Interviewer: What surface does this antibody Fv cover?

Designer: It covers strands, nearby loops and one side of a helix on a DUF2188 domain-containing protein from Variovorax. All structures and shifts in binding discussed here are computed, and none is confirmed by measurement.

Interviewer: The target sequence is: MDELVEFPHGGWSFLCSAEQLPSGEFQAVVRYRAPPGDDIRTLKIDPHAGGSRAEALERAKAMAMEWAKKRSQ

The starting Fv is: VH: QVQLQQWGAGLLKPSETLSLTCAVYGGSVSDEYWSWIRQPPGKGLEWIGEINLMGFTSYNPSLKSRVTMSVDTSKNQFSLKVSSVTAADTAVYFCARVNIRTFTMDVWGKGTTVTVSS VL: QSVLTQPPSASGTPGQRVSISCSGSSSNIGINNVWWYQQLPGTAPKLLIFGKNKRPSGVPDRFSGSKSGTSASLAISGLRSEDEADYYCAAYDINTDSTVFGTGTKVTVL

Structure prediction before any mutation:
């Protein structure tokens, strides 16, 4: 499992990662750490594989921000 | 307060597509995650998958190739399709709300019996 | 494919304590809390335990949960006839991005 990057945003405790596919490309994954139990679950997986690990990680952060924005409305 | 009502065809032949619908009352299909769970006669619970409004899905890896879930916001409903059914798909099928705050299936439908004939 | 392992049955007399084990892996119980569901005969499952031993409103405190490592336990103290049911553990597995149920335990009140 690739490392989870803490990404607090909009009152949410996101965990972002770039997960390597069998193809060698990286897929953006957004997870959420829910209080009070600190359970972790996946919120969104980008269905399109991105290029590099760094690109997929930035895409995961962007997806997390979109998630939080939709929930604030 | 949230209540779920489910329906669909109860008797199928092998190779047909199972199709079930779950209506949400007292809440919005847009607010939570939604799940389907099945239970073969005399056996345990098997999680099928879950979906939310943004179209994120996660499916049981053993069923993934045959399962599609969808949300219809205009009718406040979510649905399950299972293609290419066999006798192994005979079960009671439950729909459930997955509470995003607790990650629990905290509201369940009453179940729909689906029988796949031989 | 991941499944959580439970004993197939457990029994006790009224007033006794019954414990149900649930064995999983590092990708589910090892990192996430365990949910417990009660299924009375002929009904849909009902949530009993979530989070770190939290109970939904209306669930009596004689139901309690714990976990250690990759295993978990549900305890029913003060056993009553209405506790006769099937009990399932469940946990989220982050490797498969899926919910995994336990094999189920039938509790009989003697």
């Amino acid at each position: 499992m690739d490392e989870l990057v803490e990404f607090p945003h909009g009152g949410w405790s996101f965990l972002c990662s770039a997960e390597q596919l069998p193809s060698g490309e990286f897929q953006a994954v957004v997870r959420y750490r829910a209080p009070p139990g600190d359970d972790i679950r996946t919120l969104k997986i980008d269905p399109h594989a991105g290029g590099s690990r760094a690109e997929a990680l930035e895409r995961a952060k962007a997806m997390a921000m979109e998630w939080a924005k939709k929930r604030s409305q | 307060q949230v209540q779920l009502q489910q329906w669909g065809a109860g008797l199928l032949k092998p190779s047909e597509t199972l199709s079930l619908t779950c209506a949400v009352y007292g809440g919005s299909v847009s607010d939570e995650y939604w799940s389907w769970i099945r239970q073969p006669p005399g056996k345990g619970l098997e999680w099928i998958g879950e979906i939310n409004l943004m179209g994120f899905t996660s499916y049981n890896p053993s069923l993934k190739s045959r399962v599609t879930m969808s949300v219809d916001t205009s009718k406040n409903q979510f649905s399950l399709k299972v293609s290419s059914v066999t006798a192994a798909d005979t079960a009671v099928y439950f729909c459930a709300r997955v509470n995003i705050r607790t990650f629990t299936m905290d509201v369940w439908g009453k179940g729909t019996t689906v029988t796949v004939s031989s | 494919q991941s499944v959580l392992t439970q004993p197939p049955s457990a029994s006790g007399t009224p007033g006794q304590r019954v414990s149900i084990s649930c064995s999983g892996s590092s990708s589910n119980i090892g990192i996430n809390n365990v949910w417990w569901y009660q299924q009375l005969p002929g009904t849909a499952p009902k949530l009993l335990i979530f989070g770190k031993n939290k109970r939904p409103s209306g669930v009596p405190d004689r139901f309690s949960g714990s976990k250690s490592g990759t295993s978990a336990s549900l305890a029913i103290s003060g056993l009553r006839s209405e506790d006769e049911a099937d009990y399932y553990c469940a946990a989220y597995d982050i490797n498969t991005d899926s919910t995994v149920f336990g094999t189920g335990t039938k509790v009989t009140v003697l």

Designer: Binder residues carry HC or LC, for heavy or light chain, and the rest are the target's. Numbering is sequential along each chain.

Interviewer: Is the Fv predicted to bind better or worse after HC F103Y and LC N33D? HC Phe103 rests against Tyr32, Ala34 and Arg41, while LC Asn33 hydrogen-bonds to Gly37 and Asp39.

Designer: Worse, by prediction, with no reliable pose. A new carboxylate beside Asp39 may be repelled.

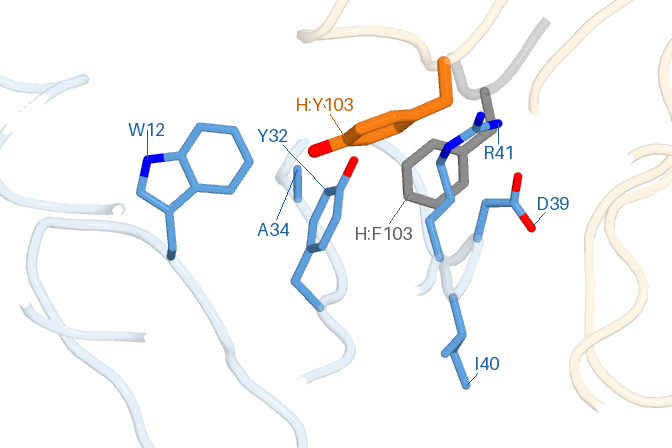
HC F103Y near Tyr32, Ala34 and Arg41, with the old side chain gray, the new one orange and target residues blue. In every panel, a dashed line is a polar contact in that particular model; some don't hold up in repeat predictions, and the text doesn't count them.

Interviewer: How do HC E50Q and HC F56V affect the bound state? HC Glu50 forms a salt bridge with Arg41, and HC Phe56 lies against Lys44.

Designer: It is predicted to be destabilised. The pose is uncertain, but losing the charge or the ring could be responsible.

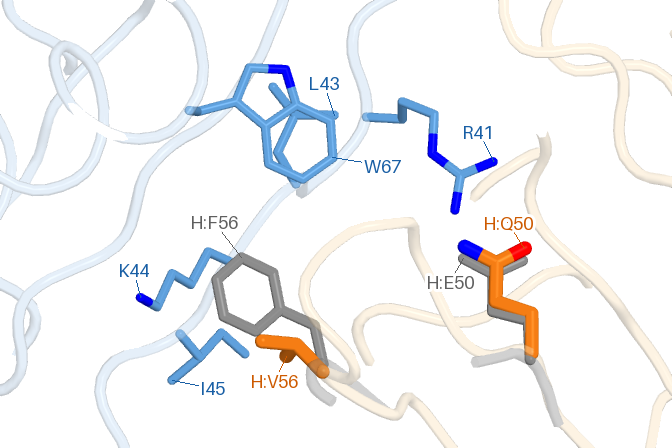
HC E50Q and HC F56V, overlaid on the earlier pose, near Arg41 and Lys44.

Interviewer: Would LC N32Q with LC N33S improve our hit? Both asparagines touch Asp39, and they hydrogen-bond to the Ile40 and Gly37 backbones respectively.

Designer: Yes, a predicted improvement, and this becomes the working design. LC Gln32 keeps the Ile40 bond, and LC Ser33 keeps those to Asp39 while releasing Gly37. A smaller polar residue may fit this loop more easily, though neither change is isolated.

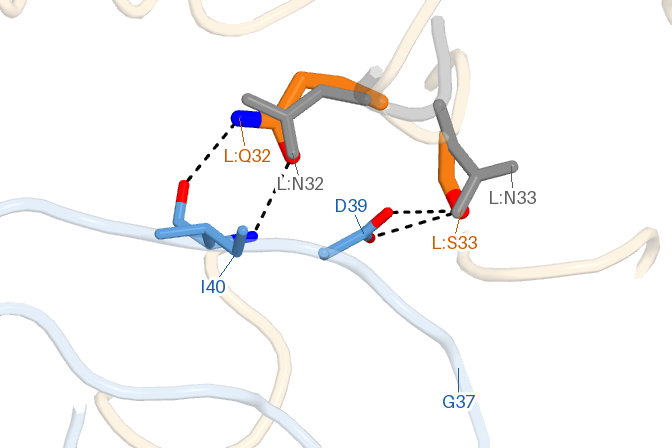
LC N32Q and LC N33S beside Gly37, Asp39 and Ile40.

Interviewer: Do LC K54Q and LC I94L weaken or strengthen modelled binding? LC Lys54 meets Pro36, and LC Ile94 grazes Arg31, Ile40 and Thr42.

Designer: Neither; predicted binding is steady, so the working design stays. The Pro36 contact goes while LC Leu94 settles against Ile40, perhaps an even trade.

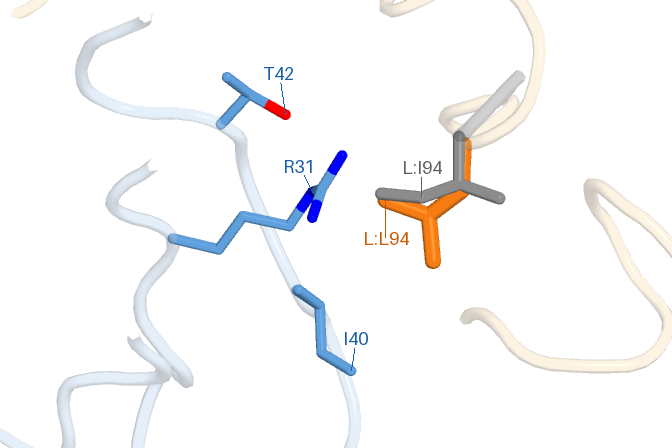
LC I94L near Arg31, Ile40 and Thr42.

Interviewer: Is computed binding better or worse after HC F56L and HC R101Q? HC Phe56 now spans Thr42 through Ile45, and HC Arg101 leans on Trp12.

Designer: Worse, the prediction says. HC Leu56 misses Lys44, and HC Gln101 only brushes Trp12 and the nearby loop. Both may be too short.

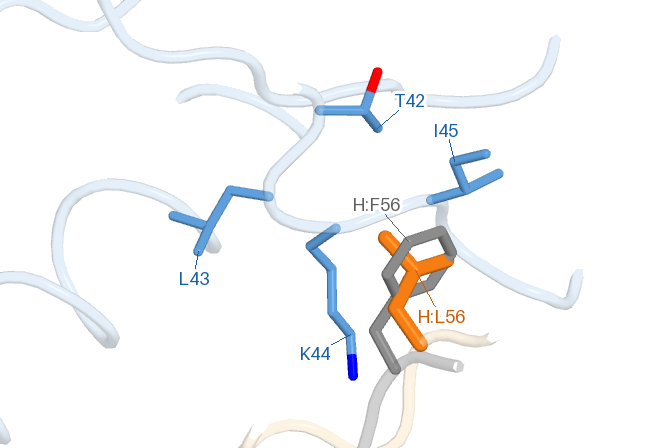
HC F56L along Thr42 through Ile45.

Interviewer: What do HC F103H and LC K54Q do to the bound state? HC Phe103 sits among Tyr32, Ala34, Asp39, Ile40 and Arg41; LC Lys54 touches Pro36.

Designer: The modelled complex is destabilised. HC His103 adds a hydrogen bond to Arg41 but leaves Asp39 and Ile40, and LC Gln54 hardly reaches Pro36. The new bond probably cannot repay the lost packing.

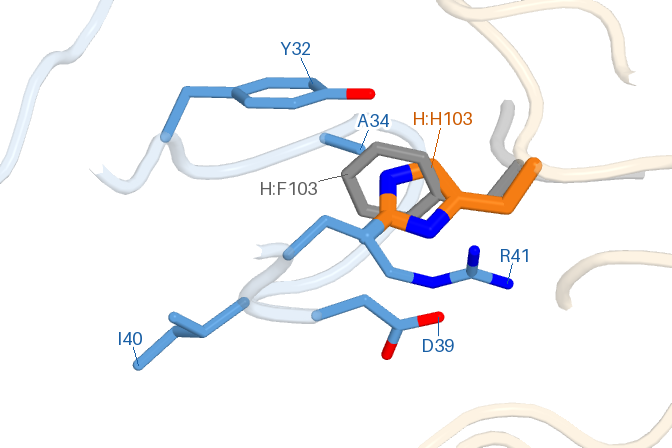
HC F103H among Tyr32, Asp39, Ile40 and Arg41.

Interviewer: Would swapping to HC F56K with LC I31M improve our hit? HC Phe56 covers Thr42 through Ile45, while LC Ile31 skims Asp38.

Designer: No, a predicted setback. HC Lys56 retains only Thr42 and Ile45, LC Met31 has no lasting contact, and LC Asp97 loses its Thr42 bond. Despite gains elsewhere, positive charge near Lys44 may be unwelcome.

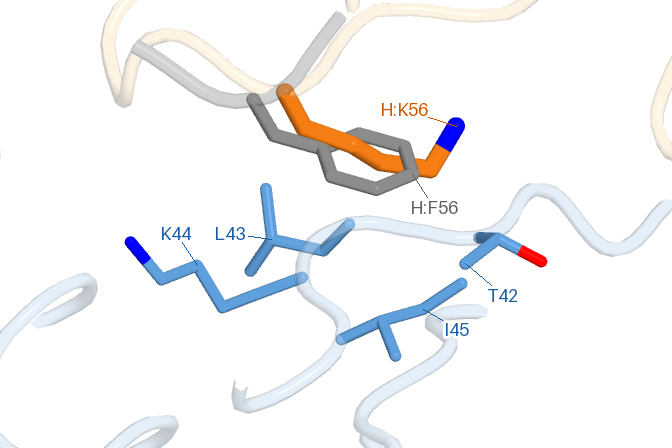
HC F56K beside Thr42, Leu43, Lys44 and Ile45.

Interviewer: Are LC S33P and LC D97S expected to weaken or strengthen binding? LC Ser33 bonds to Asp39 through backbone and side chain, and LC Asp97 bonds to Thr42.

Designer: They greatly weaken predicted binding, leaving no trustworthy pose. Proline has neither a backbone NH nor a hydroxyl, so it probably cannot hold Asp39.

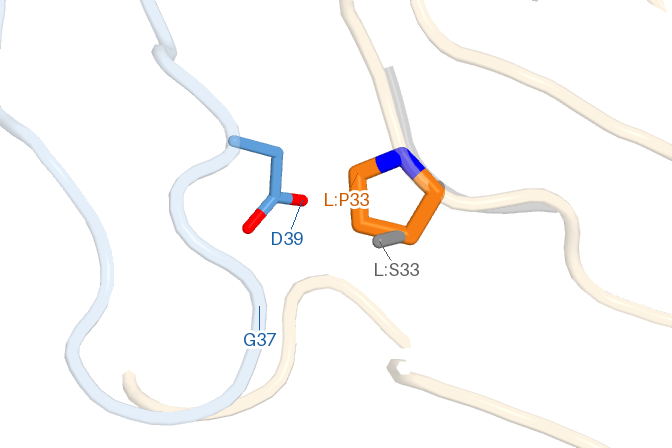
LC S33P near Gly37 and Asp39.

Interviewer: Is the Fv expected to bind better or worse with HC F103M and LC Q32K? The ring nestles between Tyr32 and the stretch ending at Arg41; LC Gln32 bonds to the Ile40 backbone.

Designer: Far worse, as computed. Flexible methionine may replace a flat ring poorly, but the structure is too uncertain to assign blame.

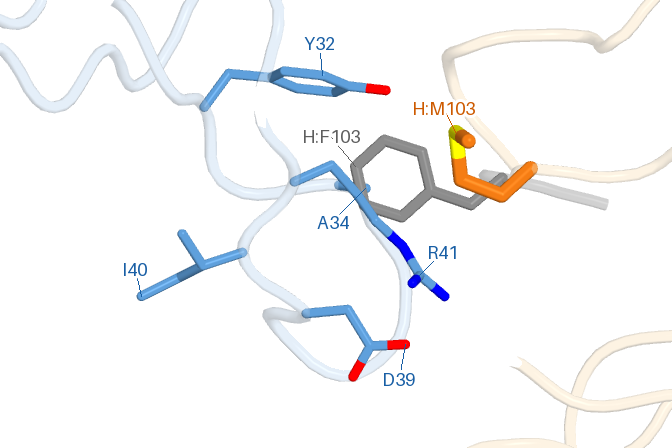
HC F103M among Tyr32, Ala34, Ile40 and Arg41.

Interviewer: How does the bound state respond to HC N52V and LC Y92E? HC Asn52 bonds to the Leu43 backbone; LC Tyr92 lies on Arg41 and bonds to Thr42.

Designer: It is predicted to be less stable, and no dependable pose emerges. Valine's side chain cannot hydrogen-bond, and glutamate lacks tyrosine's ring, so either could loosen this strand's contacts.

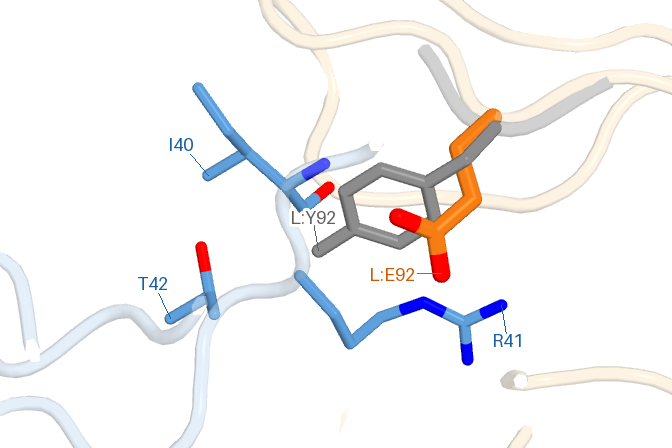
LC Y92E, overlaid on the earlier pose, near Ile40, Arg41 and Thr42.

Interviewer: Would the variant with HC Y33I and LC D97N improve our hit? HC Tyr33 presses on Leu43, and LC Asp97 bonds to Thr42.

Designer: Yes, a large predicted improvement, and both changes join the working design. LC Asn97 bonds to Arg31 and Thr42, while HC Ile33 merely grazes Tyr32. HC Met54 now reaches Leu43, and HC Arg101 takes over Ala34 from HC Phe103. Removing the bulky tyrosine may let the loops settle.

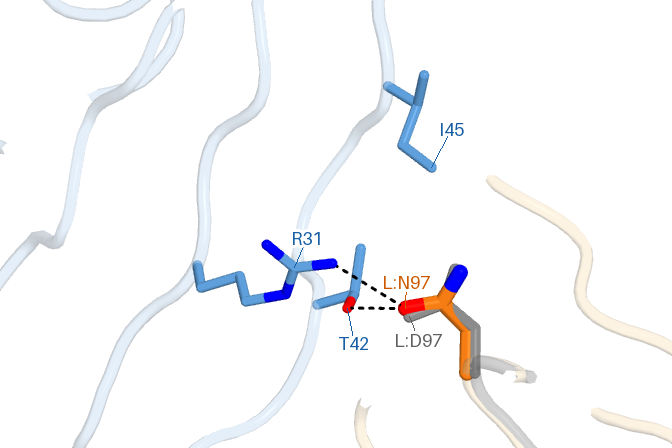
LC D97N near Arg31, Thr42 and Ile45.

Interviewer: Do HC F56S and LC Y92D strengthen or weaken computed binding? Together, those rings cover Arg41 through Ile45.

Designer: They weaken it sharply in the prediction. HC Ser56 touches only Lys44. LC Asp92 gains a salt bridge to Arg41 but drops the Thr42 bonds, suggesting that charge pairing cannot replace broad coverage.

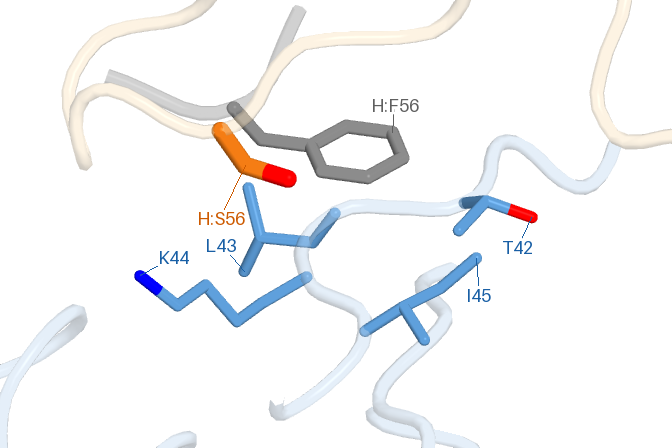
HC F56S along Thr42 through Ile45.

Interviewer: Better or worse after HC F56E and HC F103L? The first ring spans Thr42 through Ile45; the second meets Tyr32, Asp39, Ile40 and Arg41.

Designer: Worse binding is expected. HC Glu56 bonds to the Ile45 backbone but leaves Thr42, and HC Leu103 gains Ala34 but loses Tyr32 and Ile40. These surfaces seem to suit flat rings.

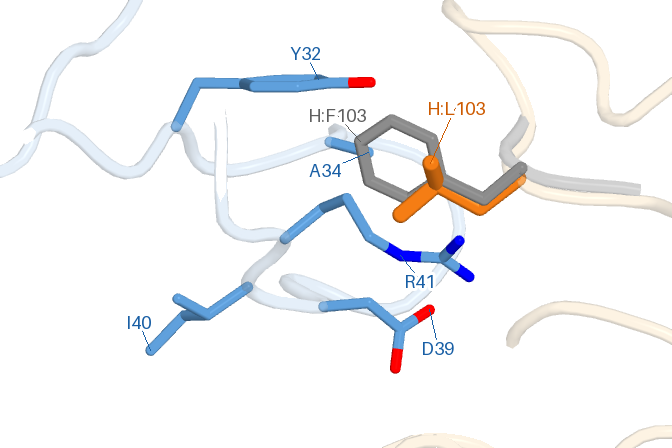
HC F103L among Tyr32, Ala34, Ile40 and Arg41.

Interviewer: How would you characterise the impact of HC I100V and HC R101Y? Both original residues touch Trp12. The HC Ile100 backbone bonds to Tyr32, and HC Arg101 bonds to the Gly11 and Pro35 backbones.

Designer: The computed bound state is destabilised. Both replacements keep Trp12, and HC Tyr101 bonds to Arg71, but the earlier bonds vanish. Arginine's long reach and multiple donors probably suit those backbone carbonyls.

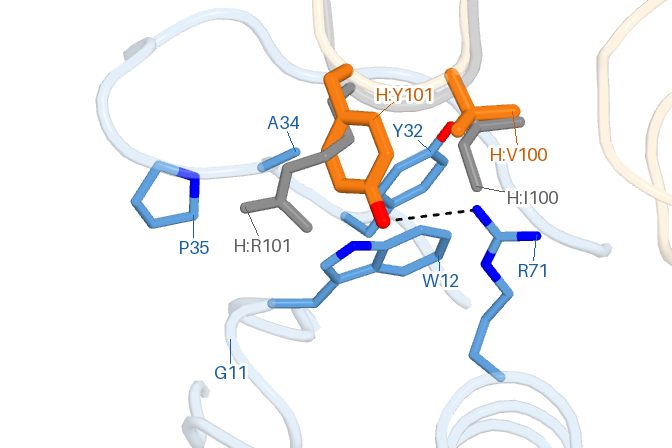
HC I100V and HC R101Y near Gly11, Trp12, Tyr32, Pro35 and Arg71.

Interviewer: Would LC I94L with LC N97D improve our hit? LC Ile94 now rests on Arg31, and LC Asn97 bonds to Arg31 and Thr42.

Designer: No, it is predicted to be a lateral move, and the working design stays. LC Leu94 meets Ile40, and LC Asp97 keeps Thr42 and forms a salt bridge with Arg31, while LC Tyr92 loses its bond to the Thr42 backbone. Tolerance of aspartate hints that HC Y33I mattered more in the earlier gain.

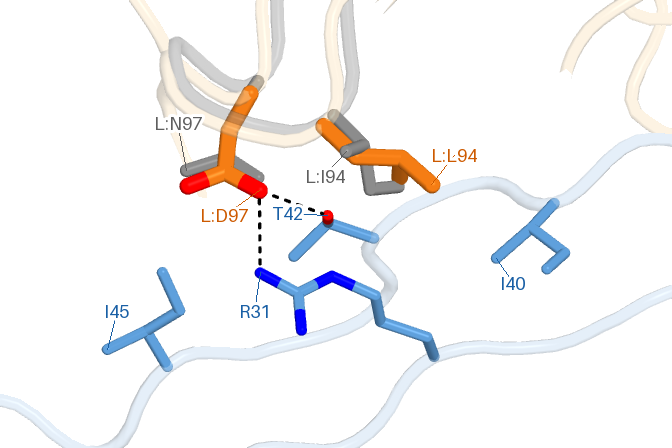
LC I94L and LC N97D near Arg31, Ile40 and Thr42.

Interviewer: Do HC E50M and HC R101K weaken or strengthen predicted binding? HC Glu50 pairs with Arg41, and HC Arg101 contacts Gly11, Trp12, Ala34 and Pro35.

Designer: Modelled binding weakens greatly. HC Met50 finds no stable partner, and HC Lys101 just brushes Pro35. The lost salt bridge probably matters, and positive charge alone does not reproduce arginine's contacts.

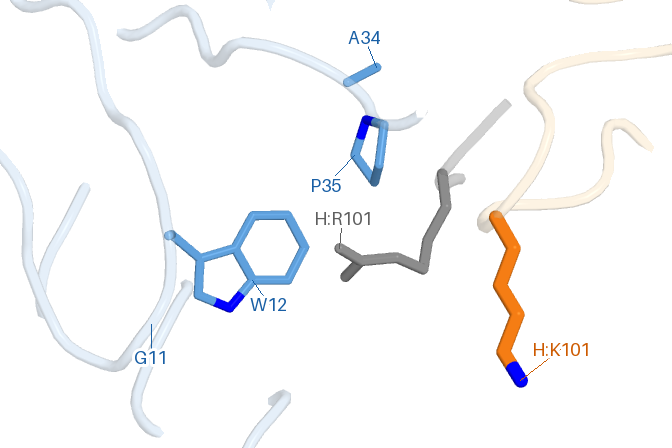
HC R101K near Gly11, Trp12, Ala34 and Pro35.

Interviewer: Is the Fv predicted to bind better or worse after HC I33K and HC L53M? HC Ile33 lightly touches Tyr32, and HC Leu53 sits against Trp67 and Arg71 on the helix.

Designer: Far worse, by prediction. HC Met53 shifts to Lys70, HC Lys33 lands near Arg41, and the HC Glu50 salt bridge breaks, plausibly because the like charges repel.

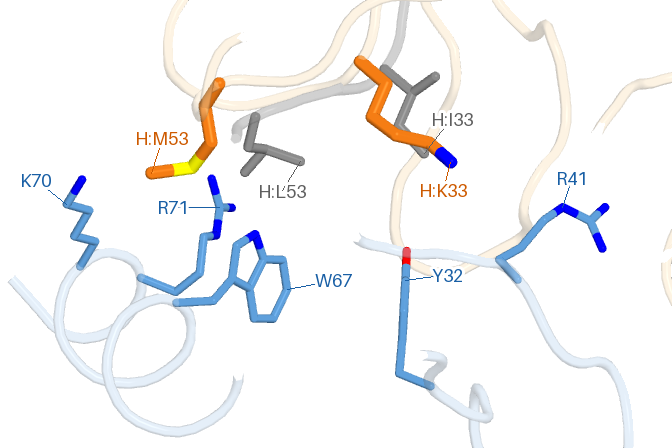
HC I33K and HC L53M near Tyr32, Arg41, Trp67, Lys70 and Arg71.

Interviewer: What happens to the bound state with HC D31Y and HC F56V? HC Asp31 forms a salt bridge with Arg71, and HC Phe56 covers Thr42 through Ile45.

Designer: It is predicted to be destabilised. HC Tyr31 scarcely reaches Arg71, and HC Val56 keeps only Lys44. Either loss could account for it.

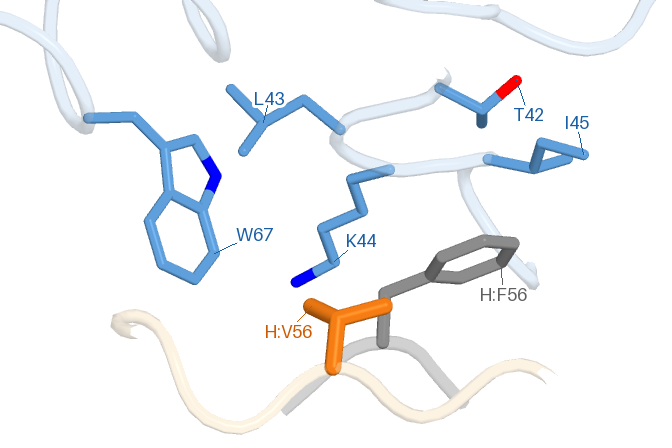
HC F56V near Thr42 through Ile45 and Trp67.

Interviewer: Which design comes out best overall?

Designer: The one carrying HC Y33I, LC N32Q, LC N33S and LC D97N. It is predicted to bind far better than the start, with moderate confidence in its interface.

Its sequence is: VH: QVQLQQWGAGLLKPSETLSLTCAVYGGSVSDEIWSWIRQPPGKGLEWIGEINLMGFTSYNPSLKSRVTMSVDTSKNQFSLKVSSVTAADTAVYFCARVNIRTFTMDVWGKGTTVTVSS VL: QSVLTQPPSASGTPGQRVSISCSGSSSNIGIQSVWWYQQLPGTAPKLLIFGKNKRPSGVPDRFSGSKSGTSASLAISGLRSEDEADYYCAAYDINTNSTVFGTGTKVTVL

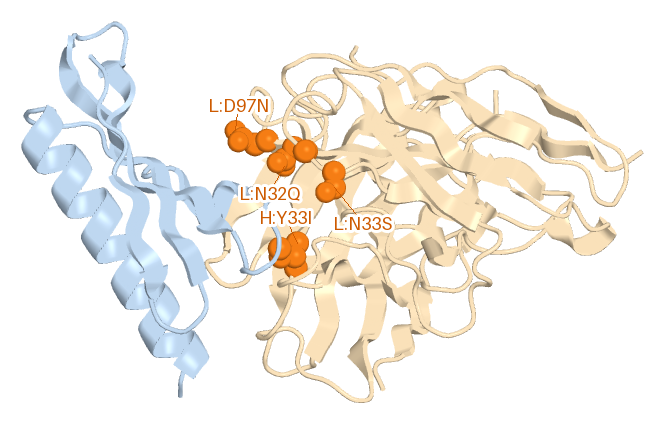
The final complex, with the target pale blue, the binder pale orange and changed side chains as orange spheres.

Interviewer: What does this target want from a binder?

Designer: The predictions favor aromatic cover around the strand from Arg41 to Ile45, supplied by HC Phe56, HC Phe103 and LC Tyr92, with HC Asn52 bonding to its backbone. They favor acids at HC 50 and HC 31, facing Arg41 and Arg71, and arginine at HC 101 beside Trp12. A small hydrogen-bonding residue suits LC 33, isoleucine suits HC 33, and LC 97 accepts asparagine or aspartate.

Since changes come in pairs, each preference is an inference. Still, the predictions argue against shrinking those rings or making them more polar, putting proline at LC 33, or bringing positive charge close to Arg41.